Questions and answers on a designed binder for a DUF7691 domain-containing protein

The target is a DUF7691 domain-containing protein from Pseudoalteromonas.

Target sequence: MGYGVVPFRMDLDLLSSILGPKNAKKGSYEVMFGILKSSLAGLDDQFEIEDGWLPATDILSLFLNGGTPQIAGNCTKHWYVIERIIQVFGVKLNNNNWYPSDAVDVFYDYDEFKIYKVDREGEIKIGLPDDFPIVFSLERKDFSKALKNIGSCDISVDQKMQFESWIADSDKANNDLILYYY

Starting binder, 74 residues: SDFADEILEIAEEFLDTGDFEKASDKLEELAEDLANDDGDDEDLEEFEELFRYVMVIMRKYDEQRRERRRQQRQ

The predicted pose of the binder on its target:
């Protein structure tokens, strides 16, 4: 199945501003595309054009021009482009106790872990992948609730402690938590 | 816009050199130039948003660089 949880901290307002900029101007697009395009390296090798995938740069351009997929479809590559954006603007956290692991199922159990949600308001709708990645977001306002619920789960003590460190690091940075599973 | 190319160049130089202070100084000088111009409010809003994006990356990289240096000294 998947191989583990990859945690990131990032401000969801920052992420959603990149994926659907309200005041996109020609200059803003050029700067953001220039900053982000190198982060897409290798993605087209994994998701080839002959299989019907758009080039990763086309997907990035769609996000930066204020277009978001509103129609259901296979958005596997789109969610990996989003991960690359998060790798640039967010911070990957240590996951030694969550990789390898199949404990991702605990995040389905609690409503504060929002599946495939990239903004606070729920206005950005991106289609689902066909299998992986599974993506959760946890807003900072819900960190106390998540700590309580994860602390009571049937997972290892080391996994609980590492989750607590993710929350502490994210809270200190005034960031939210984003979890990829693949 | 005229300042977008300068912001991109500052960001690319920072990613290449890691010189936080030089990049920060260049961004501040650009900010002062724009604040002193008779430019419109939309240009200033665009600059402030791009400034925020670039500062996020620069602060992240600088914090990660300092953390690696601390660990290497131990």
């Amino acid at each position: 199945m998947g191989y583990g949880v990859v945690p990131f901290r990032m401000d969801l307002d920052l992420l959603s501003s990149i994926l659907g900029p309200k005041n996109a101007k020609k200059g803003s697009y050029e700067v953001m595309f220039g900053i982000l395009k190198s982060s897409l390296a290798g993605l087209d090798d994994q998701f080839e054009i002959e299989d019907g995938w758009l080039p990763a740069t086309d997907i990035l351009s769609l996000f930066l021009n204020g277009g978001t997929p509103q129609i259901a479809g296979n958005c596997t590559k789109h969610w990996y482009v989003i991960e690359r954006i998060i790798q640039v603007f967010g911070v990957k956290l240590n996951n030694n106790n969550w990789y390898p692991s199949d404990a991702v199922d605990v995040f389905y159990d609690y409503d504060e872990f929002k599946i495939y949600k990239v903004d606070r308001e729920g206005e950005i709708k991106i289609g689902l992948p066909d299998d992986f990645p599974i993506v959760f977001s946890l807003e900072r306002k819900d960190f106390s609730k998540a700590l309580k619920n994860i602390g009571s789960c049937d997972i290892s003590v080391d996994q609980k402690m590492q989750f607590e460190s993710w929350i502490a690091d994210s809270d200190k940075a005034n960031n939210d938590l984003i979890l990829y599973y693949y | 816009s005229d300042f977008a190319d300068e912001i991109l160049e500052i960001a690319e130089e920072f990613l290449d050199t890691g010189d936080f202070e030089k990049a920060s100084d260049k961004l501040e000088e650009l900010a002062e130039d724009l604040a002193n111009d008779d430019g419109d409010d939309e240009d200033l809003e665009e600059f402030e948003e791009l400034f925020r994006y670039v500062m996020v990356i620069m602060r992240k990289y600088d914090e990660q660089r300092r953390e690696r240096r601390r660990q290497q000294r131990q």

Every structure here, and every effect on binding, is computed by a structure prediction model and its scoring of the interface, not measured; whether any of these designs really binds is unknown.

1. Q: Does the triple mutation E46D, Y53E and V56T, all in binder helix 3, bring about stronger binding than that of the working design, here the starting binder?
A: No, predicted binding weakens greatly. In the working design, Y53 lies among target residues L14, I18, M32 and F89 and hydrogen-bonds to S17. V56 touches target L14 and F89, while E46 rests on K25 and hydrogen-bonds to the side chain and backbone of S28. The model finds no reliable placement for the variant, so its new contacts can't be read. One likely factor is that Y53E puts a negative charge among mostly nonpolar target side chains, but the three mutations aren't separated. The starting binder remains the working design.

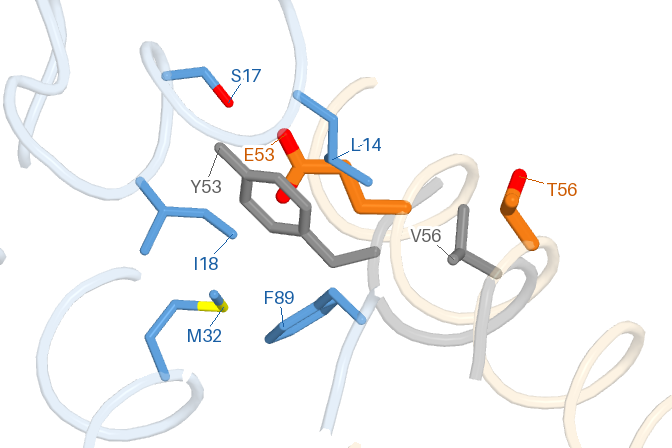
Close-up of Y53E and V56T near target residues L14, S17, I18, M32 and F89, with the old side chains gray, the new ones orange, the target blue, and the variant laid onto the earlier design's pose. In every panel, a dashed line is a polar contact in that particular model; the text goes by what most predictions agree on, which may be fewer bonds.

2. Q: I wonder if you could help me understand the effect of A4P and A11V, both in binder helix 1, on how well the binder recognises the target.
A: Predicted recognition improves. P4 touches target G27 just as A4 did, and V11 only grazes target I35, where A11 had made fuller contact. The visible gain is at a residue that isn't mutated: binder E46 now also reaches G27, resting against it and hydrogen-bonding to its backbone. The contacts don't show how the two mutations bring this about, or which matters more. Both are carried forward into the working design.

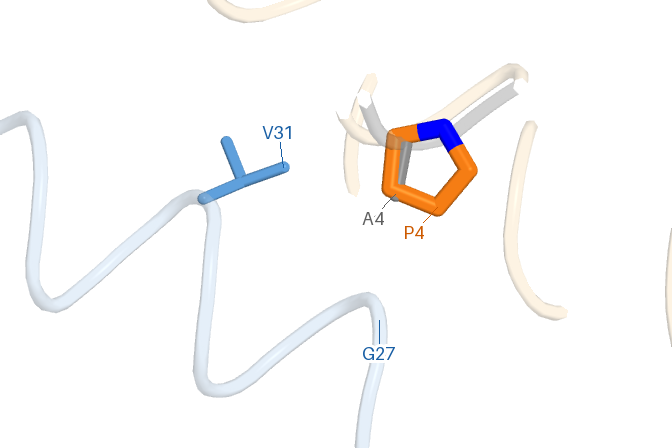
Close-up of A4P near target residues G27 and V31.

3. Q: Would one anticipate the variant with L8D in binder helix 1 and E45Y, I57F and K60V in helix 3 to bind the target less well than the working design?
A: Yes, the variant is predicted to bind less well. K60 had hydrogen-bonded through its side chain to the backbone of target Q87, V88 and G90; V60 keeps only a contact with V91. Valine's nonpolar side chain can't form such bonds, which probably contributes. F57 still meets target I35, V88 and F89, as I57 did. D8 touches V31 where L8 had touched G34, and residue 45 has no steady target contact either way. Elsewhere, E42 and E46 each lose a hydrogen bond, to target K25 and S28. No single mutation can be blamed, and none is kept.

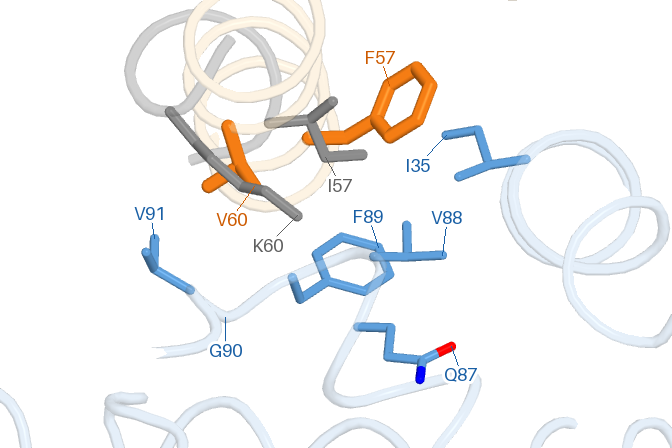
Close-up of K60V and I57F near target residues I35, Q87, V88, F89, G90 and V91.

4. Q: Does the pair L50Y and Y53L, in binder helix 3, leave the binding affinity of the binder intact?
A: No, predicted affinity drops sharply. L50 sits against target S28 and V31, and Y53 fills its place among L14, I18, M32 and F89 while bonding to S17. The variant has no dependable modelled placement, so what replaces these contacts is unknown. Leucine at 53 has no hydroxyl group and can't keep the hydrogen bond to S17, a plausible part of the loss. The bulkier residue at 50 may matter too, and the working design stays unchanged.

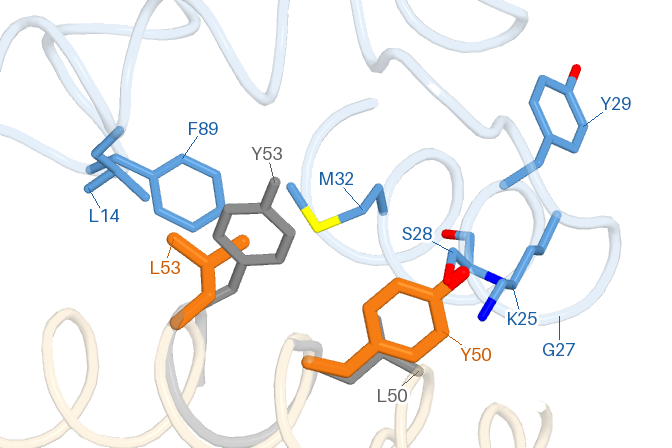
Close-up of Y53L and L50Y near target residues L14, K25, G27, S28, Y29, M32 and F89, with the variant laid onto the earlier design's pose.

5. Q: Is the variant with P4V in binder helix 1 and E45N and V54L in helix 3 predicted to bind the target more strongly?
A: No, it is predicted to bind much more weakly. Yet V4 still touches target G27 and adds V31, L54 makes only slight contact with V31 and I35, and residue 45 stays clear of the target. The losses lie elsewhere: binder L8 no longer meets G34, and the E42 backbone gives up its hydrogen bond to K25. D5 also moves away from target E30, which should, if anything, ease a repulsion between like charges. These contacts don't explain so large a drop. P4, E45 and V54 all stay.

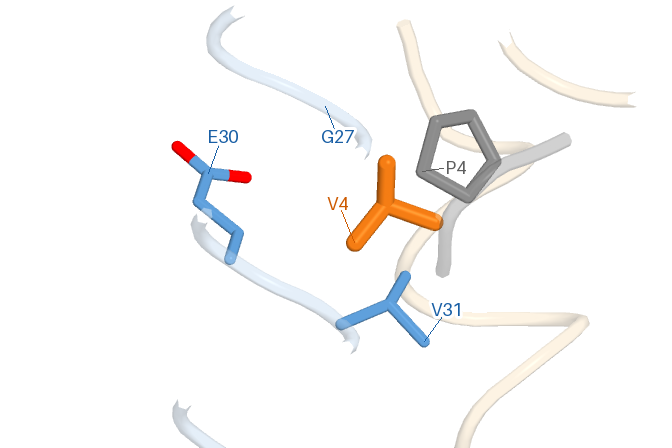
Close-up of P4V near target residues G27, E30 and V31.

6. Q: Assume Y53H and I57L, both in binder helix 3, were introduced. Is binding to the target predicted to drop?
A: Yes, it's predicted to drop sharply. I57 rests against target I35, V88 and F89, next to the patch that Y53 covers. The model can't place this variant with any certainty, so the fate of those contacts is unclear. Histidine's ring is smaller and more polar than tyrosine's, and so perhaps a poorer match for the nonpolar L14, I18, M32 and F89. The pair was tested together, so I57L isn't judged on its own. Neither mutation is carried forward.

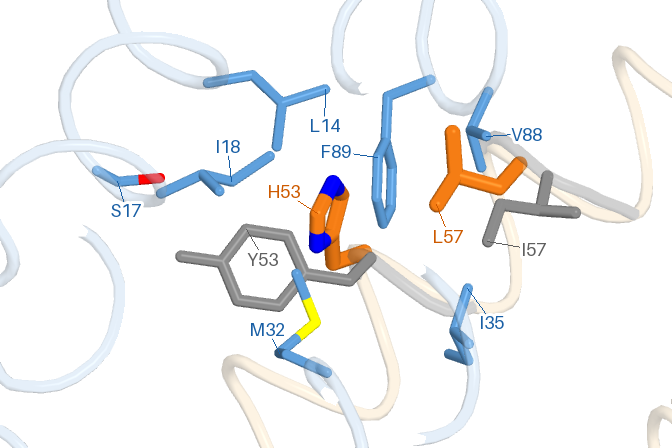
Close-up of Y53H and I57L near target residues L14, S17, I18, M32, I35, V88 and F89, with the variant laid onto the earlier design's pose.

7. Q: Does the combination of L8A in binder helix 1 with K60Y and E63P in helix 3 bring about stronger binding than that of the working design?
A: No, predicted binding weakens greatly. Before the change, L8 touches target G34, E63 comes only marginally near target R9, and K60 bonds to the backbone of Q87, V88 and G90 while lying against G90 and V91. The variant's own contacts can't be trusted. K60Y swaps a long, positively charged chain for an aromatic ring, which may not replace those hydrogen bonds. The other two mutations could share the blame, and the working design stands.

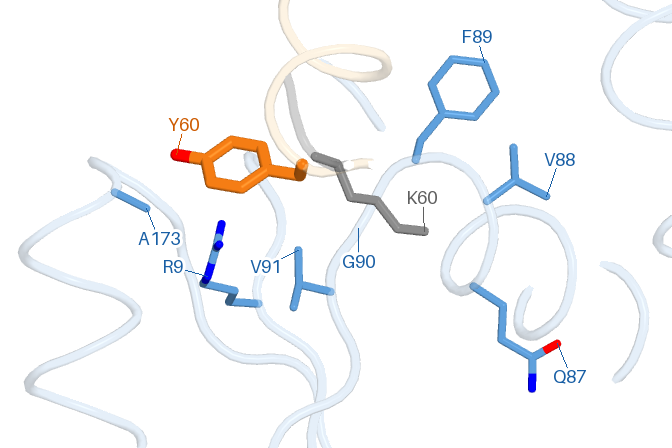
Close-up of K60Y near target residues R9, Q87, V88, F89, G90, V91 and A173, with the variant laid onto the earlier design's pose.

8. Q: I wonder if you could help me understand the effect of E46D, R52A and Y53F, all in binder helix 3, on how well the binder recognises the target.
A: Predicted recognition suffers badly. E46 hydrogen-bonds to the backbone of target G27 and S28 and to the S28 side chain, while R52 has only slight contact with L14 and S17. Phenylalanine keeps the aromatic ring of Y53 but lacks its hydroxyl, so the bond to target S17 can't survive; that is a reasonable suspect. The model offers no firm placement to confirm it, and the other two mutations cloud the picture. All three are set aside.

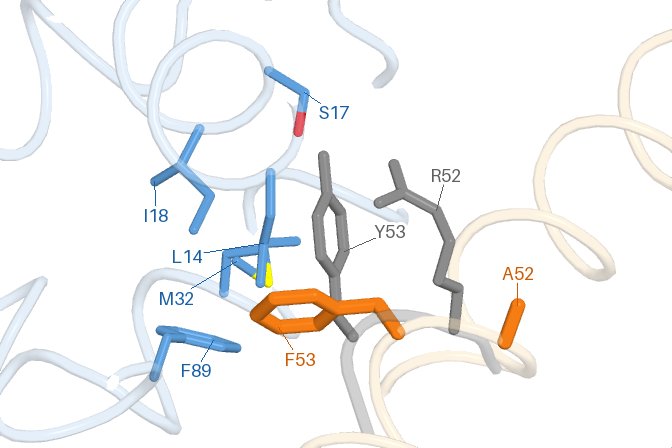
Close-up of Y53F and R52A near target residues L14, S17, I18, M32 and F89, with the variant laid onto the earlier design's pose.

9. Q: Would one anticipate the variant with E46D, L50A and I57L, in binder helix 3, to bind the target less well than the working design?
A: No; the variant is predicted to bind much better. D46 keeps every contact E46 had with target K25, G27 and S28, and A50 still touches S28 and V31. L57 keeps I35 but loses V88 and F89, and the E42 backbone loses its bond to K25. In return, binder F3 reaches G27, P4 reaches E30 and E49 reaches S28. The smaller side chain at 50 may make room for these gains, though the trio isn't separated. All three mutations join A4P and A11V in the working design.

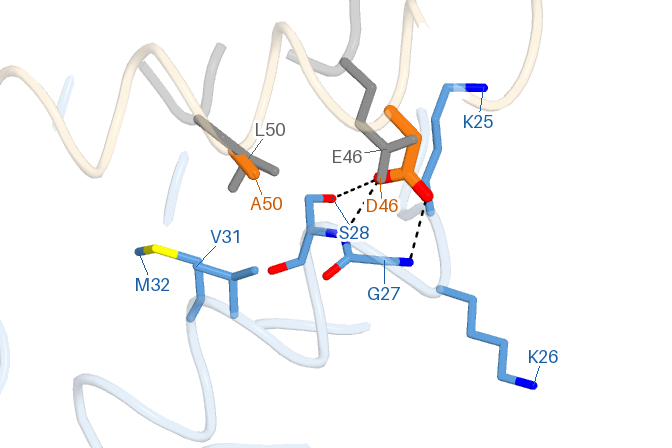
Close-up of E46D and L50A near target residues K25, K26, G27, S28, V31 and M32.

10. Q: Does the set F3M and L8Y in binder helix 1, with D46E and R52H in helix 3, leave the binding affinity of the binder intact?
A: No, predicted affinity drops sharply. F3 had touched target G27, L8 had rested on V31 and G34, D46 had bonded to G27 and S28, and R52 had lightly met L14 and S17. No trustworthy arrangement emerges for the variant. Tyrosine is larger and more polar than leucine, so L8Y may fit poorly beside V31 and G34, but four changes at once leave this open. The working design keeps its F3, L8, D46 and R52.

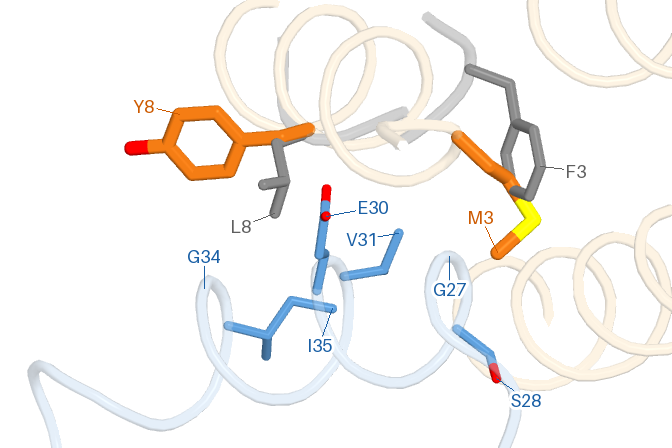
Close-up of L8Y and F3M near target residues G27, S28, E30, V31, G34 and I35, with the variant laid onto the earlier design's pose.

11. Q: Is the variant with L15Y in binder helix 1 and S24T in helix 2 predicted to bind the target more strongly?
A: No, its predicted binding is comparable. Neither position has steady contact with the target before or after the change, which probably explains the small effect. The one difference is that binder D5 no longer sits close to the like-charged target E30, and this brings no clear predicted benefit. The mutations aren't carried forward.

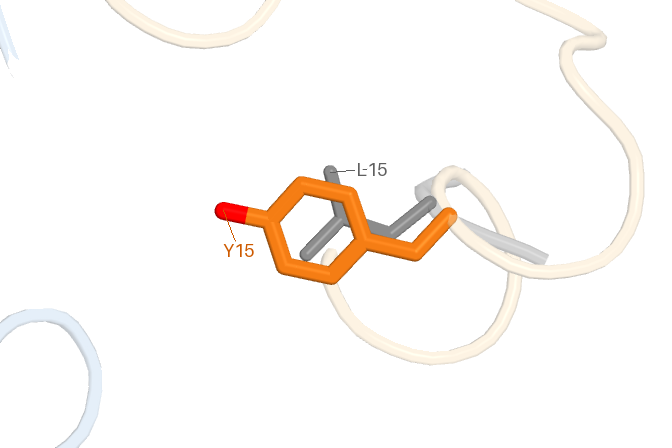
Close-up of L15Y, with no target residue close enough to be drawn.

12. Q: Assume F3W and D16N in binder helix 1, D40S in a loop and E49Y in helix 3 were introduced. Is binding to the target predicted to drop?
A: No, it's predicted to rise. E49 had touched only target S28; Y49 touches S28 and M32, and its side chain hydrogen-bonds to the backbone of S17. An aromatic ring with a hydroxyl suits this mixed surface, a likely contributor. W3 keeps the contact with G27, while residues 16 and 40 have no steady target contact. Nearby, D46 now also rests on S28 and R52 on L14, and Y53 trades its bonds to S17 for one to the backbone of L14. All four mutations are carried forward together, their separate shares unknown.

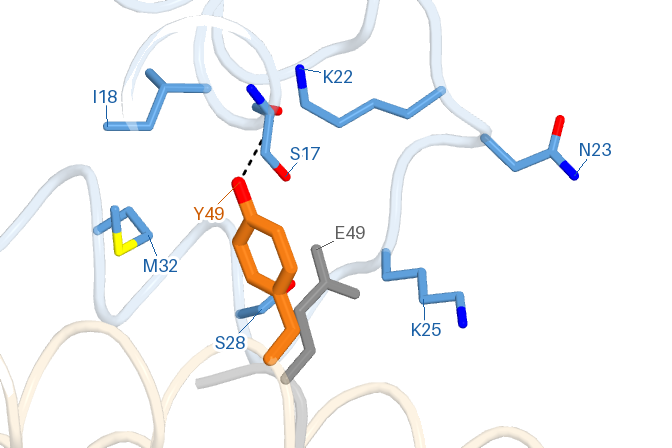
Close-up of E49Y near target residues S17, I18, K22, N23, K25, S28 and M32.

13. Q: Does V54G with V56I, in binder helix 3, bring about stronger binding than that of the working design?
A: No, predicted binding weakens greatly. V54 had only grazed target V31 and I35, and G54 touches neither. I56 keeps L14 but loses F89. Around them, R52 leaves L14, L57 leaves F89, and Y53 swaps its bond to the L14 backbone for one to S17. Glycine has no side chain with which to cover the target, which may account for a little of this, but the contacts don't show which mutation does the greater harm. Both valines stay.

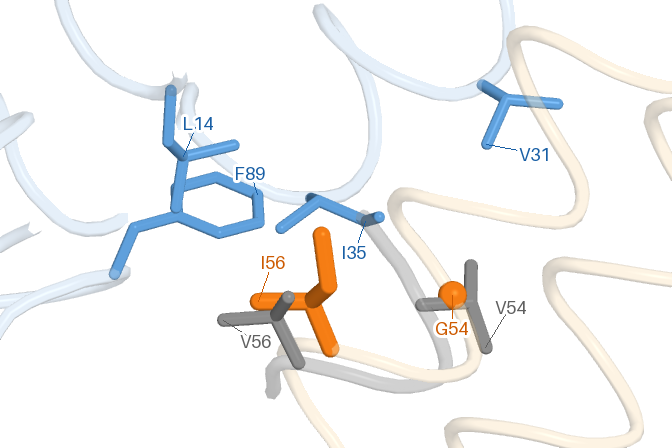
Close-up of V56I and V54G near target residues L14, V31, I35 and F89.

14. Q: I wonder if you could help me understand the effect of L8K in binder helix 1, with E42P, Y49D and L57H in helix 3, on how well the binder recognises the target.
A: Predicted recognition suffers badly. L8 had covered target V31 and G34, Y49 had met S28 and M32 and bonded to S17, L57 had touched F89, and E42 had made slight contact with K25. The model leaves the variant without a clear position. Aspartate is small, charged and not aromatic, so it is unlikely to replace Y49 against M32. The other three changes may be just as costly, and the working design is kept.

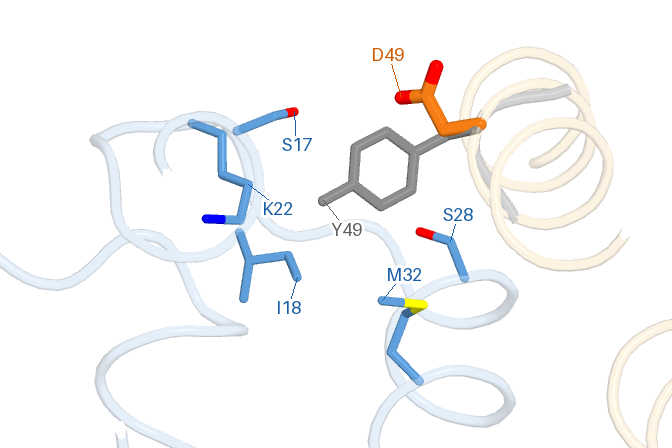
Close-up of Y49D near target residues S17, I18, K22, S28 and M32, with the variant laid onto the earlier design's pose.

15. Q: Would one anticipate the variant with D5L in binder helix 1 and D46T, A50R and L57F in helix 3 to bind the target less well than the working design?
A: Yes, the variant is predicted to bind far less well. D46 had bonded to target G27 and S28 and rested on K25, A50 had touched S28 and V31, and L57 had touched F89. D5 had merely sat near the like-charged E30. The variant's new contacts remain unresolved. A50R puts a large, charged side chain where a small one had met V31, a probable problem, though not one isolated here. None of the four is kept.

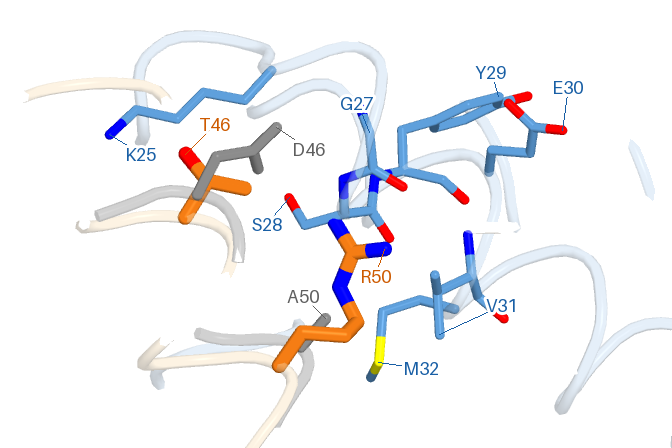
Close-up of D46T and A50R near target residues K25, G27, S28, Y29, E30, V31 and M32, with the variant laid onto the earlier design's pose.

The overall best is therefore the working design that gained F3W, D16N, D40S and E49Y, on top of A4P, A11V, E46D, L50A and I57L. It is predicted to bind far better than the starting binder.

Final binder sequence: SDWPDEILEIVEEFLNTGDFEKASDKLEELAEDLANDDGSDEDLEDFEYAFRYVMVLMRKYDEQRRERRRQQRQ

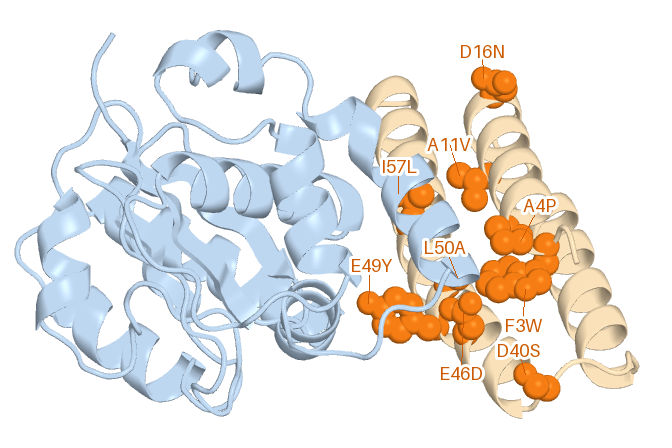
The whole final complex, with the target pale blue, the binder pale orange, and the side chains that differ from the start shown as orange spheres.

Q: What does this target want from a binder?
A: The predictions favor a helix 3 that carries most of the interface, with helix 1 in support. At 53 they favor tyrosine, set among target L14, I18, M32 and F89; glutamate, leucine, histidine and phenylalanine all appear in variants predicted to bind far less well. At 60 they favor lysine, bonded to the backbone of Q87, V88 and G90, over valine or tyrosine. At 46 an acidic residue suits K25, G27 and S28, and at 49 tyrosine suits S17, S28 and M32. At 50 a small residue looks best, and bulky tyrosine or arginine is best avoided. Position 8 favors leucine against V31 and G34, position 56 favors valine, and position 57 accepts isoleucine or leucine. In helix 1, proline at 4 and an aromatic residue at 3 sit well by G27. Nearly all these mutations were tested in groups, so each preference is a lead to test singly, not a settled rule.